# Replacements in a minibinder against Arthrobacter GlcG

The target is the protein GlcG from Arthrobacter.

Target sequence: MYERPTLSHEAASGIMQAVLGSTHHQNGAPAGVACAIVGSLGELIAFGAQDGCGALPRKLASRKAYTSLILRRTTTEVKAAVDAGQIDMDRLNDPELAPMPGGAPLLVDGVIVGAIGISGLPPADDAAIAEEAAAAFNVTTTGSAASQTMQ

Starting binder, a 64-residue minibinder: SEMIEAADSMTSDQMHYTIIALLDAGQISHDDLYMENGQHVGSLPEEELREGLKEIIRRREARQ

Folding the sequences together gives this model.
């Protein structure tokens, strides 16, 4: 029997803190960023938001993470698939889905263990932050950032 | 419309929650949340957010 890797609280919190600590208002931009990280079952593991982040981006950050997890790709890719008619959001009928850029899956050894969602900036910036955080996790943390239970 | 006029008296928080409610009720889509210049409505300061909300409502009313 093989055990699935999981995303630990420590790893999720570290990713969130790095994102929120390195993302700042530039040139007088008024809105702050929200960051949400979900585990492999869709459970919210970590959430934070910079000062000034309103209710809408806070809600969308978690929804982008969830969407990336469920549809197993970045939400930039999800948006492209929706625009191309390859995914019908009305047929999925899940109001918790947010098919907009800013979500990315988190992987250990090619297995999705969770997802990150970013909201509060223009779409390309939300996407870049989410995807860069995921890439840094996926490269530097194989096996060490995920919780595994041996039985 | 009455909803467009109501936007004039909303706080930023009220406008954010109004957008969430419209989205969850299926009355607007995620595409509706982007302004003409590509900015997401949720990242706008209060007066720009107010105009963005009015634009969202106008788009919705035009589809009816």
């Amino acid at each position: 029997m093989y055990e699935r890797p999981t995303l630990s609280h420590e790893a999720a919190s570290g990713i969130m803190q790095a994102v929120l600590g390195s993302t700042h208002h530039q040139n007088g931009a008024p809105a702050g960023v929200a960051c949400a990280i979900v585990g492999s079952l869709g459970e919210l593991i970590a959430f934070g938001a910079q000062d000034g982040c309103g209710a809408l981006p806070r809600k969308l950050a978690s929804r982008k993470a969830y969407t990336s997890l469920i549809l197993r790709r970045t939400t930039t890719e999800v948006k492209a698939a929706v625009d191309a008619g390859q995914i019908d959001m009305d047929r999925l009928n899940d109001p918790e889905l947010a098919p907009m850029p800013g979500g990315a899956p988190l992987l250990v050894d090619g297995v999705i263990v969770g997802a990150i969602g970013i909201s509060g900036l223009p779409p390309a910036d939300d996407a870049a932050i989410a995807e860069e955080a995921a890439a840094a996790f996926n490269v530097t943390t194989t096996g060490s950032a995920a919780s595994q239970t041996m039985q | 419309s009455e909803m467009i006029e109501a936007a004039d008296s909303m706080t930023s928080d009220q406008m954010h929650y109004t957008i969430i409610a419209l989205l969850d009720a299926g009355q607007i889509s995620h595409d509706d949340l982007y302004m003409e210049n590509g900015q997401h409505v949720g990242s706008l300061p209060e007066e720009e957010l107010r105009e963005g909300l009015k634009e969202i409502i106008r788009r919705r009313e035009a589809r009816q």

All structures and outcomes described here are model predictions, and none is an experimental measurement.

## His16Tyr

The His16Tyr candidate is expected to be a much weaker binder than the starting design, which remains the best design so far. In the binder's second helix, His16 rests against the target's Gly54, Ala55 and Leu56 and hydrogen-bonds to the Leu56 backbone. With tyrosine, no reliable binding arrangement emerges. The longer side chain may be unable to fit this close to the target's backbone.

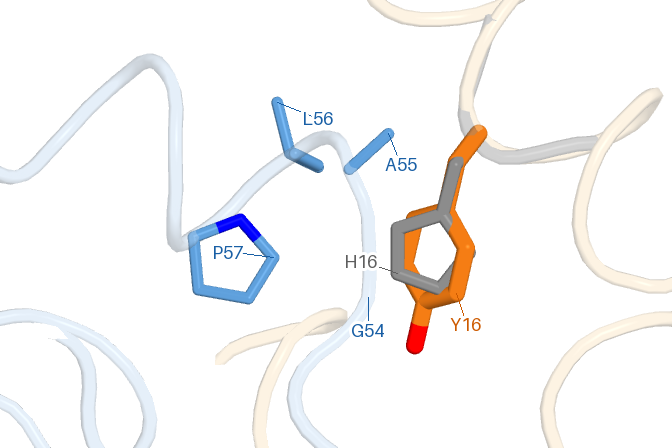
His16Tyr is laid onto the earlier design's pose, with the old side chain in gray, the new one in orange and target residues Gly54 to Pro57 in blue. The close-ups each come from a single predicted structure, whose polar contacts are dashed; some don't hold up in repeat predictions, and the text doesn't count them.

## Leu33Arg/Gly42Ala

With Leu33Arg/Gly42Ala, the expectation is a much weaker binder than the best design so far. Both positions lie in the binder's long loop, where Leu33 grazes the target's Leu60 and Gly42 grazes its Leu56 and Pro57. The candidate cannot be placed with confidence. A charge or an extra methyl group beside these nonpolar residues could be responsible.

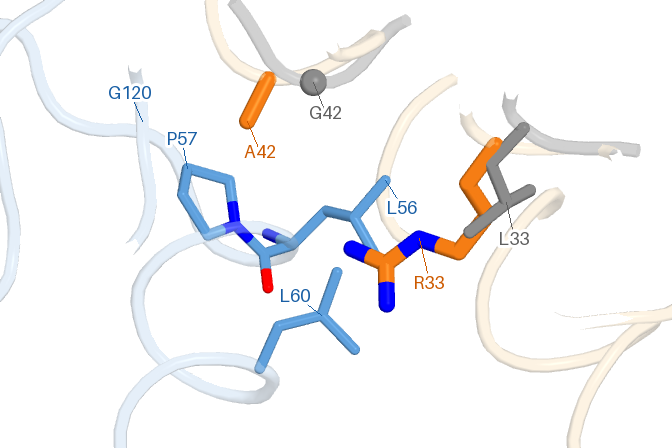
Leu33Arg/Gly42Ala is overlaid on the earlier pose near target Leu56, Pro57, Leu60 and Gly120.

## Tyr17Arg/His30Asn

Tyr17Arg/His30Asn is expected to give a weaker binder, and the best design so far stands. Helical Tyr17 lies against the target's Ala55, whereas arginine finds no lasting partner. In the binder's loop, Asn30 keeps the histidine's packing on target Ala98, Pro99 and Met100 but lacks its hydrogen bond to the Leu97 backbone. Binder Pro45 also leaves target Pro30. Either replacement could account for the decline.

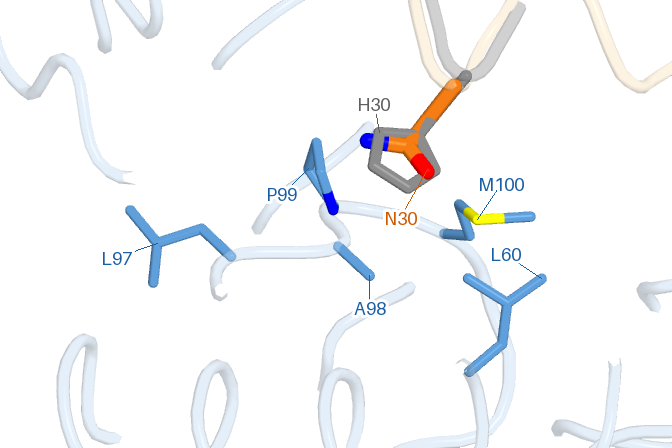
His30Asn is shown with target Leu97, Ala98, Pro99 and Met100.

## His16Gln/Pro45Asp

A much weaker binder is expected from His16Gln/Pro45Asp, so neither replacement is kept. Gln16 stays against the target's Gly54 and Leu56, trading packing on Ala55 for a second backbone hydrogen bond. In the binder's loop, aspartate loses the contact that Pro45 makes with target Pro30. Giving up that ring-to-ring packing, along with proline's rigidity, may outweigh the added bond.

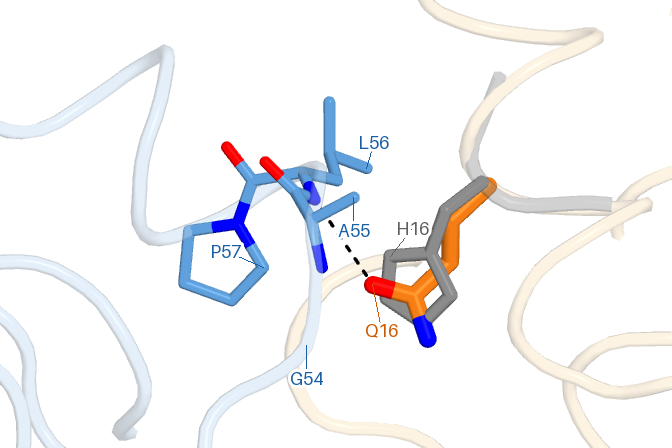
His16Gln is shown beside target Gly54, Ala55, Leu56 and Pro57.

## Tyr34Phe

The Tyr34Phe candidate is expected to be a weaker binder and is set aside. Both rings pack from the binder's loop onto the target's Met100 and Pro123, so the contacts do not explain the difference. The only chemical change is the missing hydroxyl, which suggests that it contributes in some other way.

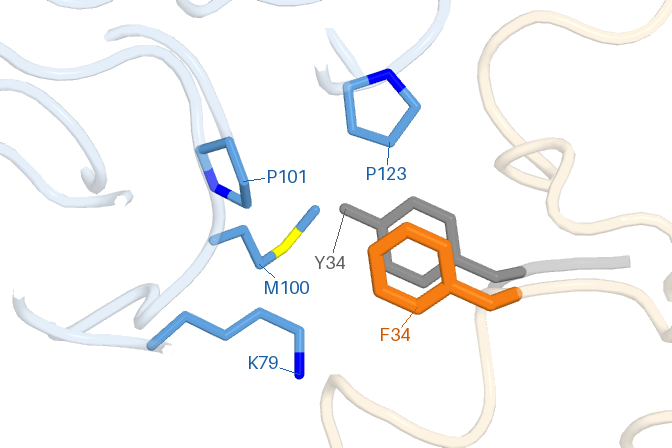
Tyr34Phe is shown among target Lys79, Met100, Pro101 and Pro123.

## Tyr17Leu

Tyr17Leu is expected to make a much weaker binder than the best design so far. Leucine only brushes the target's Ala55, which tyrosine packs against from the binder's second helix. The shorter reach may matter, but one diminished contact hardly explains a drop this large.

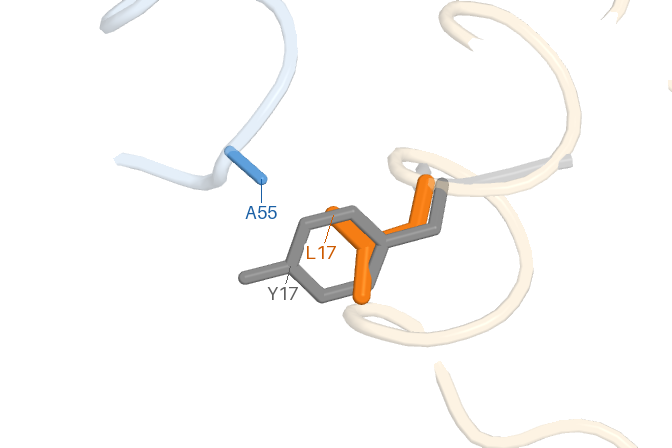
Tyr17Leu is shown next to target Ala55.

## His16Gln/Ile20Leu

For His16Gln/Ile20Leu, a weaker binder is expected, and the pair is dropped. Gln16 preserves the hydrogen bond to the target's Leu56 backbone, and Leu20, one helical turn away, still meets target Leu56 and Lys59. Both lose the original packing on target Ala55, a plausible cost. Elsewhere, binder Leu33 gains contact with target Met100, while binder His30 loses its bond to target Leu97.

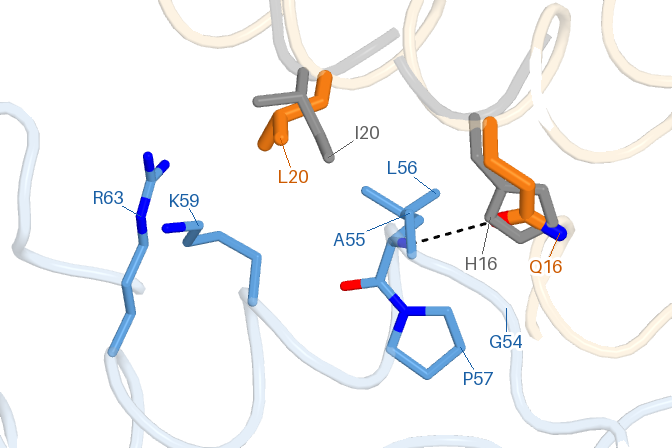
His16Gln/Ile20Leu is shown with target Gly54, Ala55, Leu56, Lys59 and Arg63.

## Ser43Ala

Ser43Ala yields what is expected to be a much weaker binder, so serine stays. From the binder's loop, Ser43 lightly touches the target's Ala31, Gly120 and Leu121, while alanine retains only a faint contact with Gly120. Such light contacts say little about the large effect. The hydroxyl may help organize the loop or offer a polar partner to the target's backbone.

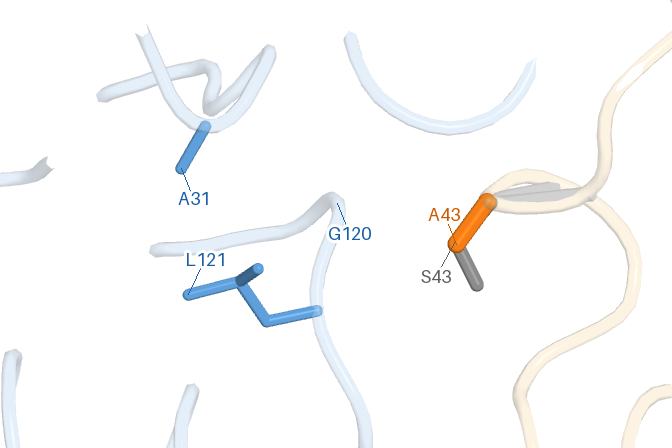
Ser43Ala is shown near target Ala31, Gly120 and Leu121.

## Ile19Trp/His30Ala

The Ile19Trp/His30Ala candidate is expected to be a much weaker binder and is not retained. In the binder's second helix, tryptophan packs on target Leu56 as isoleucine does, with no new partner for its bulk. Ala30 keeps target Pro99 and Met100 but loses Ala98 and the Leu97 hydrogen bond. Binder Leu33 settles against target Leu60 and Met100, apparently without compensating for the two replacements.

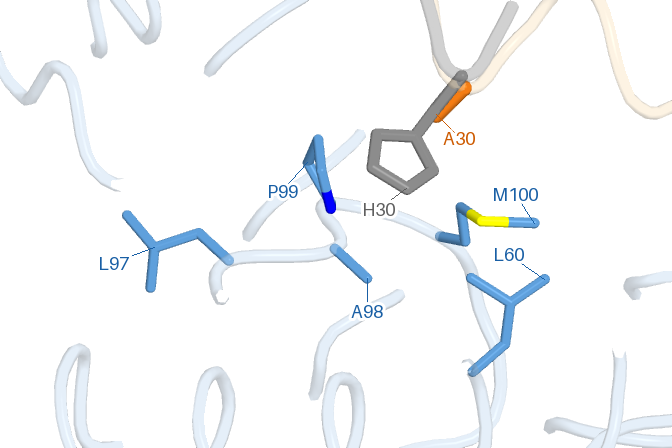
His30Ala is shown with target Leu97, Ala98, Pro99 and Met100.

## Ile19Lys/Val41Ser

A weaker binder is the expected result of Ile19Lys/Val41Ser, leaving the best design so far in place. Lys19 still packs on the target's Leu56, but Ser41, in the binder's loop, loses valine's glancing contact with it. Binder Leu33 gains target Met100, and binder Pro45 loses target Pro30. Both replacements make the surroundings of a hydrophobic leucine more polar, which may be unfavorable.

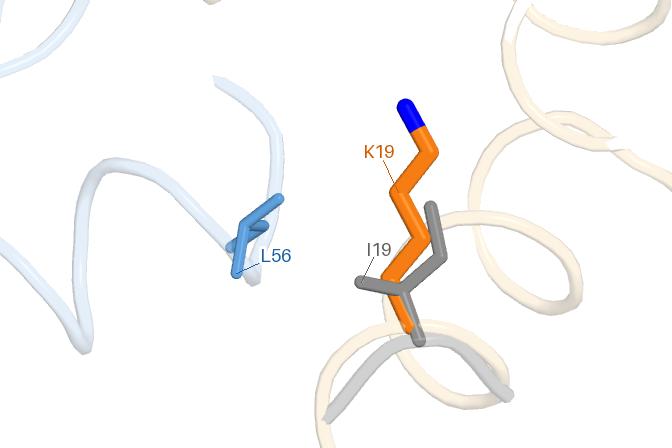
Ile19Lys is shown against target Leu56.

## Asp24Glu/Gly42Ala

Asp24Glu/Gly42Ala is expected to be a much weaker binder and is discarded. In the binder's second helix, Glu24 preserves aspartate's salt bridge to target Arg63 and adds packing against it. Ala42 now presses on target Leu56, and binder His16 gains a bond to the target's Ala55 backbone. However, binder Tyr34 loses target Met100 and binder Pro45 loses target Pro30, suggesting that the added bulk disturbs the binder's loop.

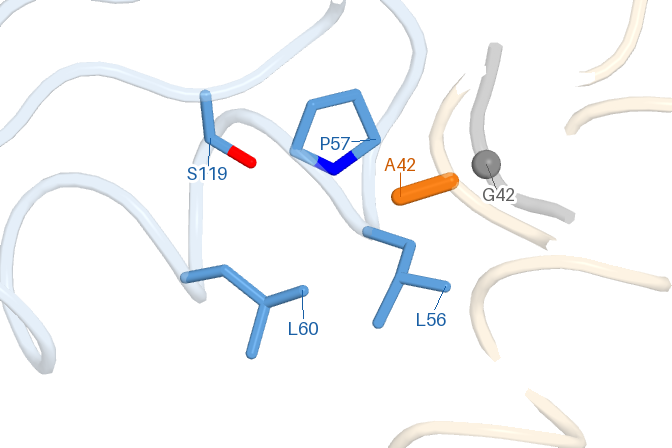
Gly42Ala is shown among target Leu56, Pro57, Leu60 and Ser119.

## Leu23Asn

With Leu23Asn, the design is expected to be a much weaker binder, and leucine is kept. Leu23, in the binder's second helix, only skims the target's Leu60 and Arg63, yet asparagine leaves the complex without a dependable pose. Asparagine is polar and less favorable in helices, so it may undermine the binder's own structure.

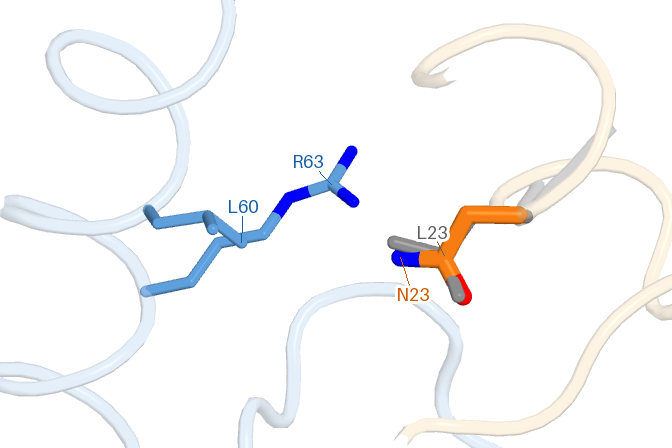
Leu23Asn is overlaid on the earlier pose beside target Leu60 and Arg63.

## Leu33Tyr/Pro45Glu

The expectation for Leu33Tyr/Pro45Glu is a much weaker binder, so the best design so far is unchanged. One replacement puts a large ring where leucine grazes the target's Leu60. The other puts a flexible acid where proline rests on the target's Pro30. No convincing complex results, and either crowding or lost packing could be the cause.

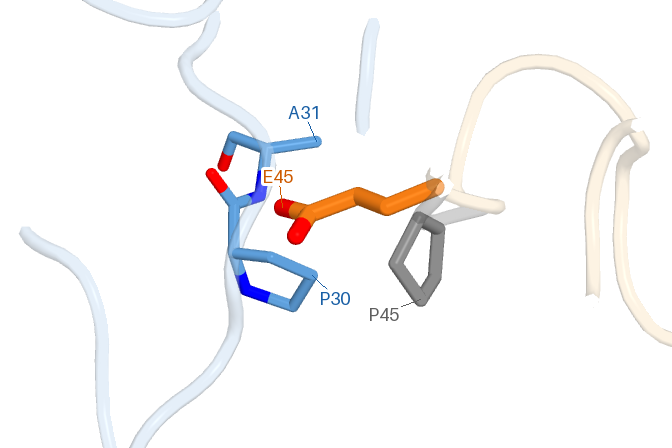
Pro45Glu is overlaid on the earlier pose near target Pro30 and Ala31.

## Tyr17Ile

Tyr17Ile is expected to produce a weaker binder and is not adopted. Isoleucine has no persistent contact with target Ala55, and binder His30 loses its bond to the target's Leu97 backbone. As with leucine, a smaller aliphatic group does not reproduce tyrosine's packing, though the contacts leave the milder penalty here unexplained.

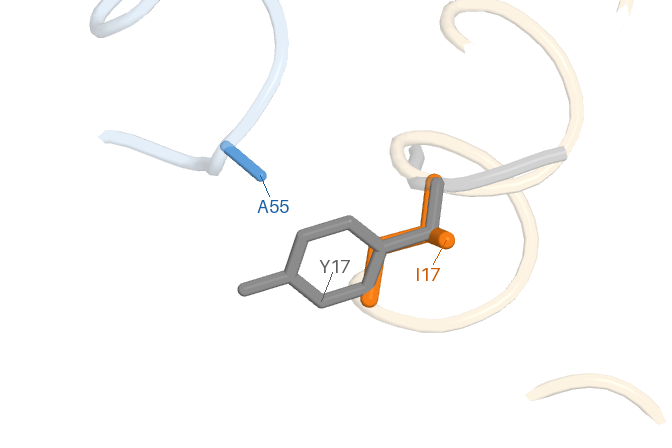
Tyr17Ile is shown next to target Ala55.

## Leu33Val

The Leu33Val candidate is expected to be a stronger binder and becomes the best design so far. Where leucine only grazes the target's Leu60, valine packs on both Leu60 and Met100. Binder His40, already against target Leu56, gains packing on Pro57 and Gly120 and a hydrogen bond to Ser119, although binder His30 loses its bond to target Leu97. The compact side chain may let the binder's loop sit closer to the target.

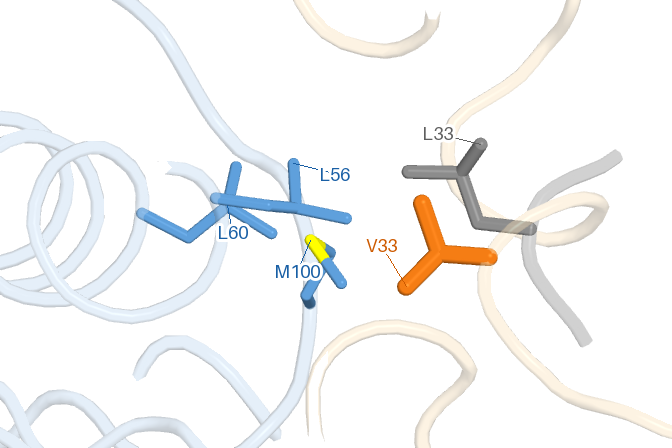
Leu33Val is shown with target Leu56, Leu60 and Met100.

## His16Leu/Asp24Trp

Added to the Val33 design, His16Leu/Asp24Trp is expected to give a much weaker binder and is dropped. In that design, His16 hydrogen-bonds to the target's backbone at Ala55 and Leu56, and Asp24 pairs with target Arg63. Leucine's side chain cannot hydrogen-bond, and tryptophan has no charge. The candidate has no trustworthy pose, plausibly because the helix loses two polar anchors at once.

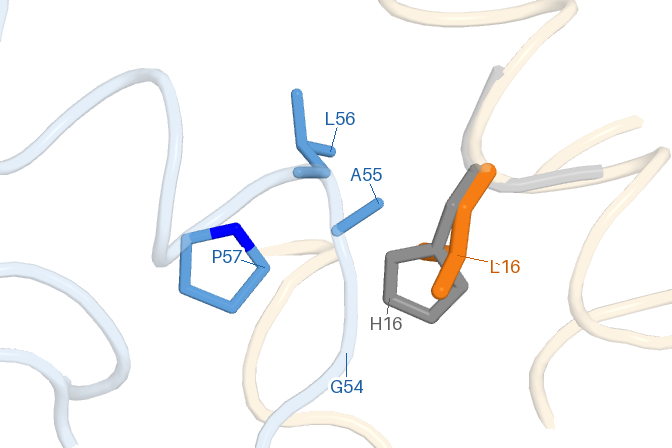
His16Leu is overlaid on the earlier pose beside target Gly54 to Pro57.

## Tyr34Met/Gly38Ile

A much weaker binder is expected with Tyr34Met/Gly38Ile, so the Val33 design stands. Met34 keeps target Met100 but exchanges Pro123 for Lys79. Gly38 lies lightly against target Pro122 and Pro123, whereas isoleucine brushes target Leu56 as the whole binder shifts. Binder Gln39 and His40 pick up target Met100 and Pro122, respectively, but Val33 loses both its partners and His40 leaves Leu56. Losing the ring or the flexible glycine may reshape the binder's loop.

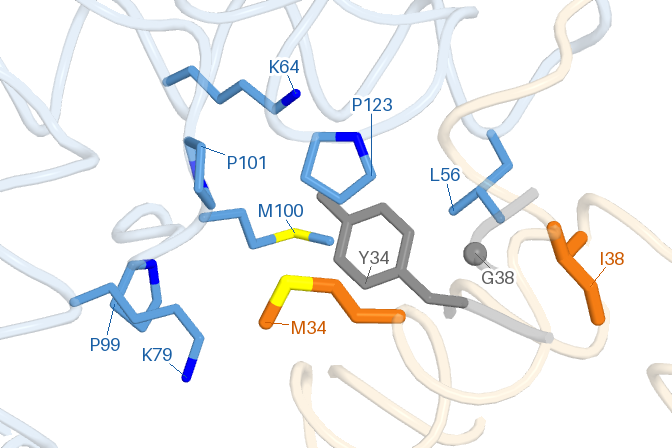
Tyr34Met/Gly38Ile is shown with target Leu56, Lys79, Met100 and Pro123.

## Tyr17Glu/His40Leu

Tyr17Glu/His40Leu is expected to be a stronger binder than the Val33 design, and both replacements are kept. Glu17 only grazes target Ala55, so tyrosine's packing there is not indispensable. In the binder's loop, Leu40 keeps target Pro57 and Gly120 but gives up histidine's contacts with Leu56, Leu121 and Ser119. Binder Ser43 gains a hydrogen bond to the target's Gly120 backbone, while binder Val33 loses its packing on target Leu60 and Met100. The new bond and a nonpolar group against Pro57 may help, but the gain cannot be assigned to either replacement alone.

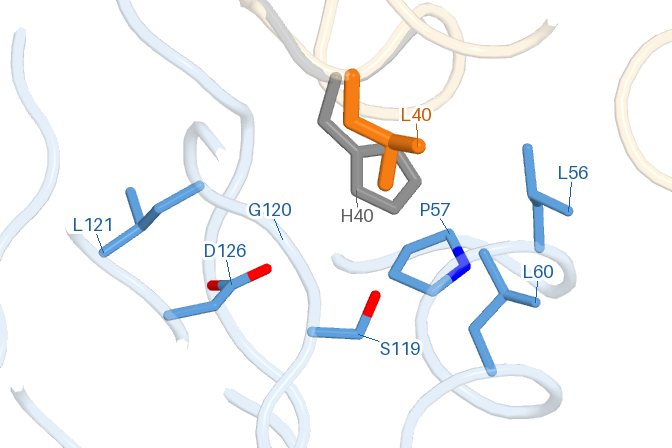
His40Leu is shown among target Leu56, Pro57, Ser119, Gly120 and Leu121.

## The final design

The best design overall carries Tyr17Glu/Leu33Val/His40Leu. It is expected to be a much stronger binder than the starting design, and its interface is predicted with confidence.

Final binder: SEMIEAADSMTSDQMHETIIALLDAGQISHDDVYMENGQLVGSLPEEELREGLKEIIRRREARQ

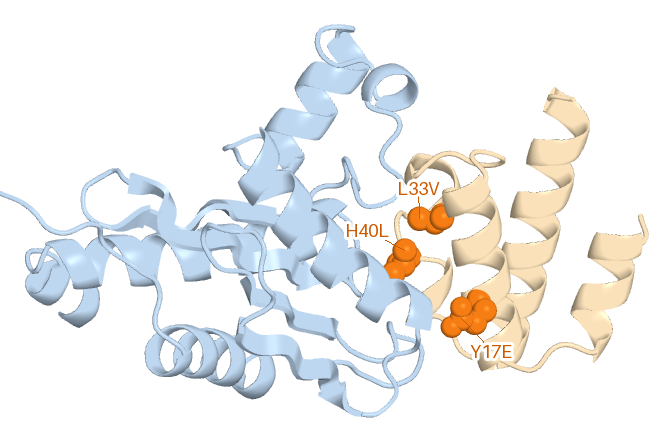
The final complex shows the target in pale blue and the binder in pale orange, with side chains that differ from the start as orange spheres.

## What the predictions favor against GlcG

On the binder's second helix, the predictions favor a compact hydrogen-bonding side chain, His16, against the target's backbone at Gly54 to Leu56. Aliphatic Ile19 and Ile20 cover target Leu56, and acidic Asp24 pairs with target Arg63. Hydrophobic Leu23 matters despite little direct contact. At binder position 17, leucine and isoleucine are disfavored, while glutamate works in combination with Leu40.

In the binder's loop, His30 covers target Ala98 to Met100, Tyr34 spans target Met100 and Pro123, and Asp31 forms a salt bridge with target Lys79, though it also lies near the like-charged Asp83. The predictions favor a small hydrophobic residue at binder position 33. The best design also sets nonpolar Leu40 against target Pro57 and Gly120, with Ser43 bonding to the Gly120 backbone.

The single replacements argue against tyrosine at binder position 16, asparagine at 23, and removing the hydroxyl from Tyr34 or Ser43. Paired replacements suggest, less firmly, avoiding large residues at 33, added bulk at Gly38 or Gly42, and acids in place of Pro45. Extra contacts alone are a poor guide, since several candidates gain them and are still expected to be weaker binders.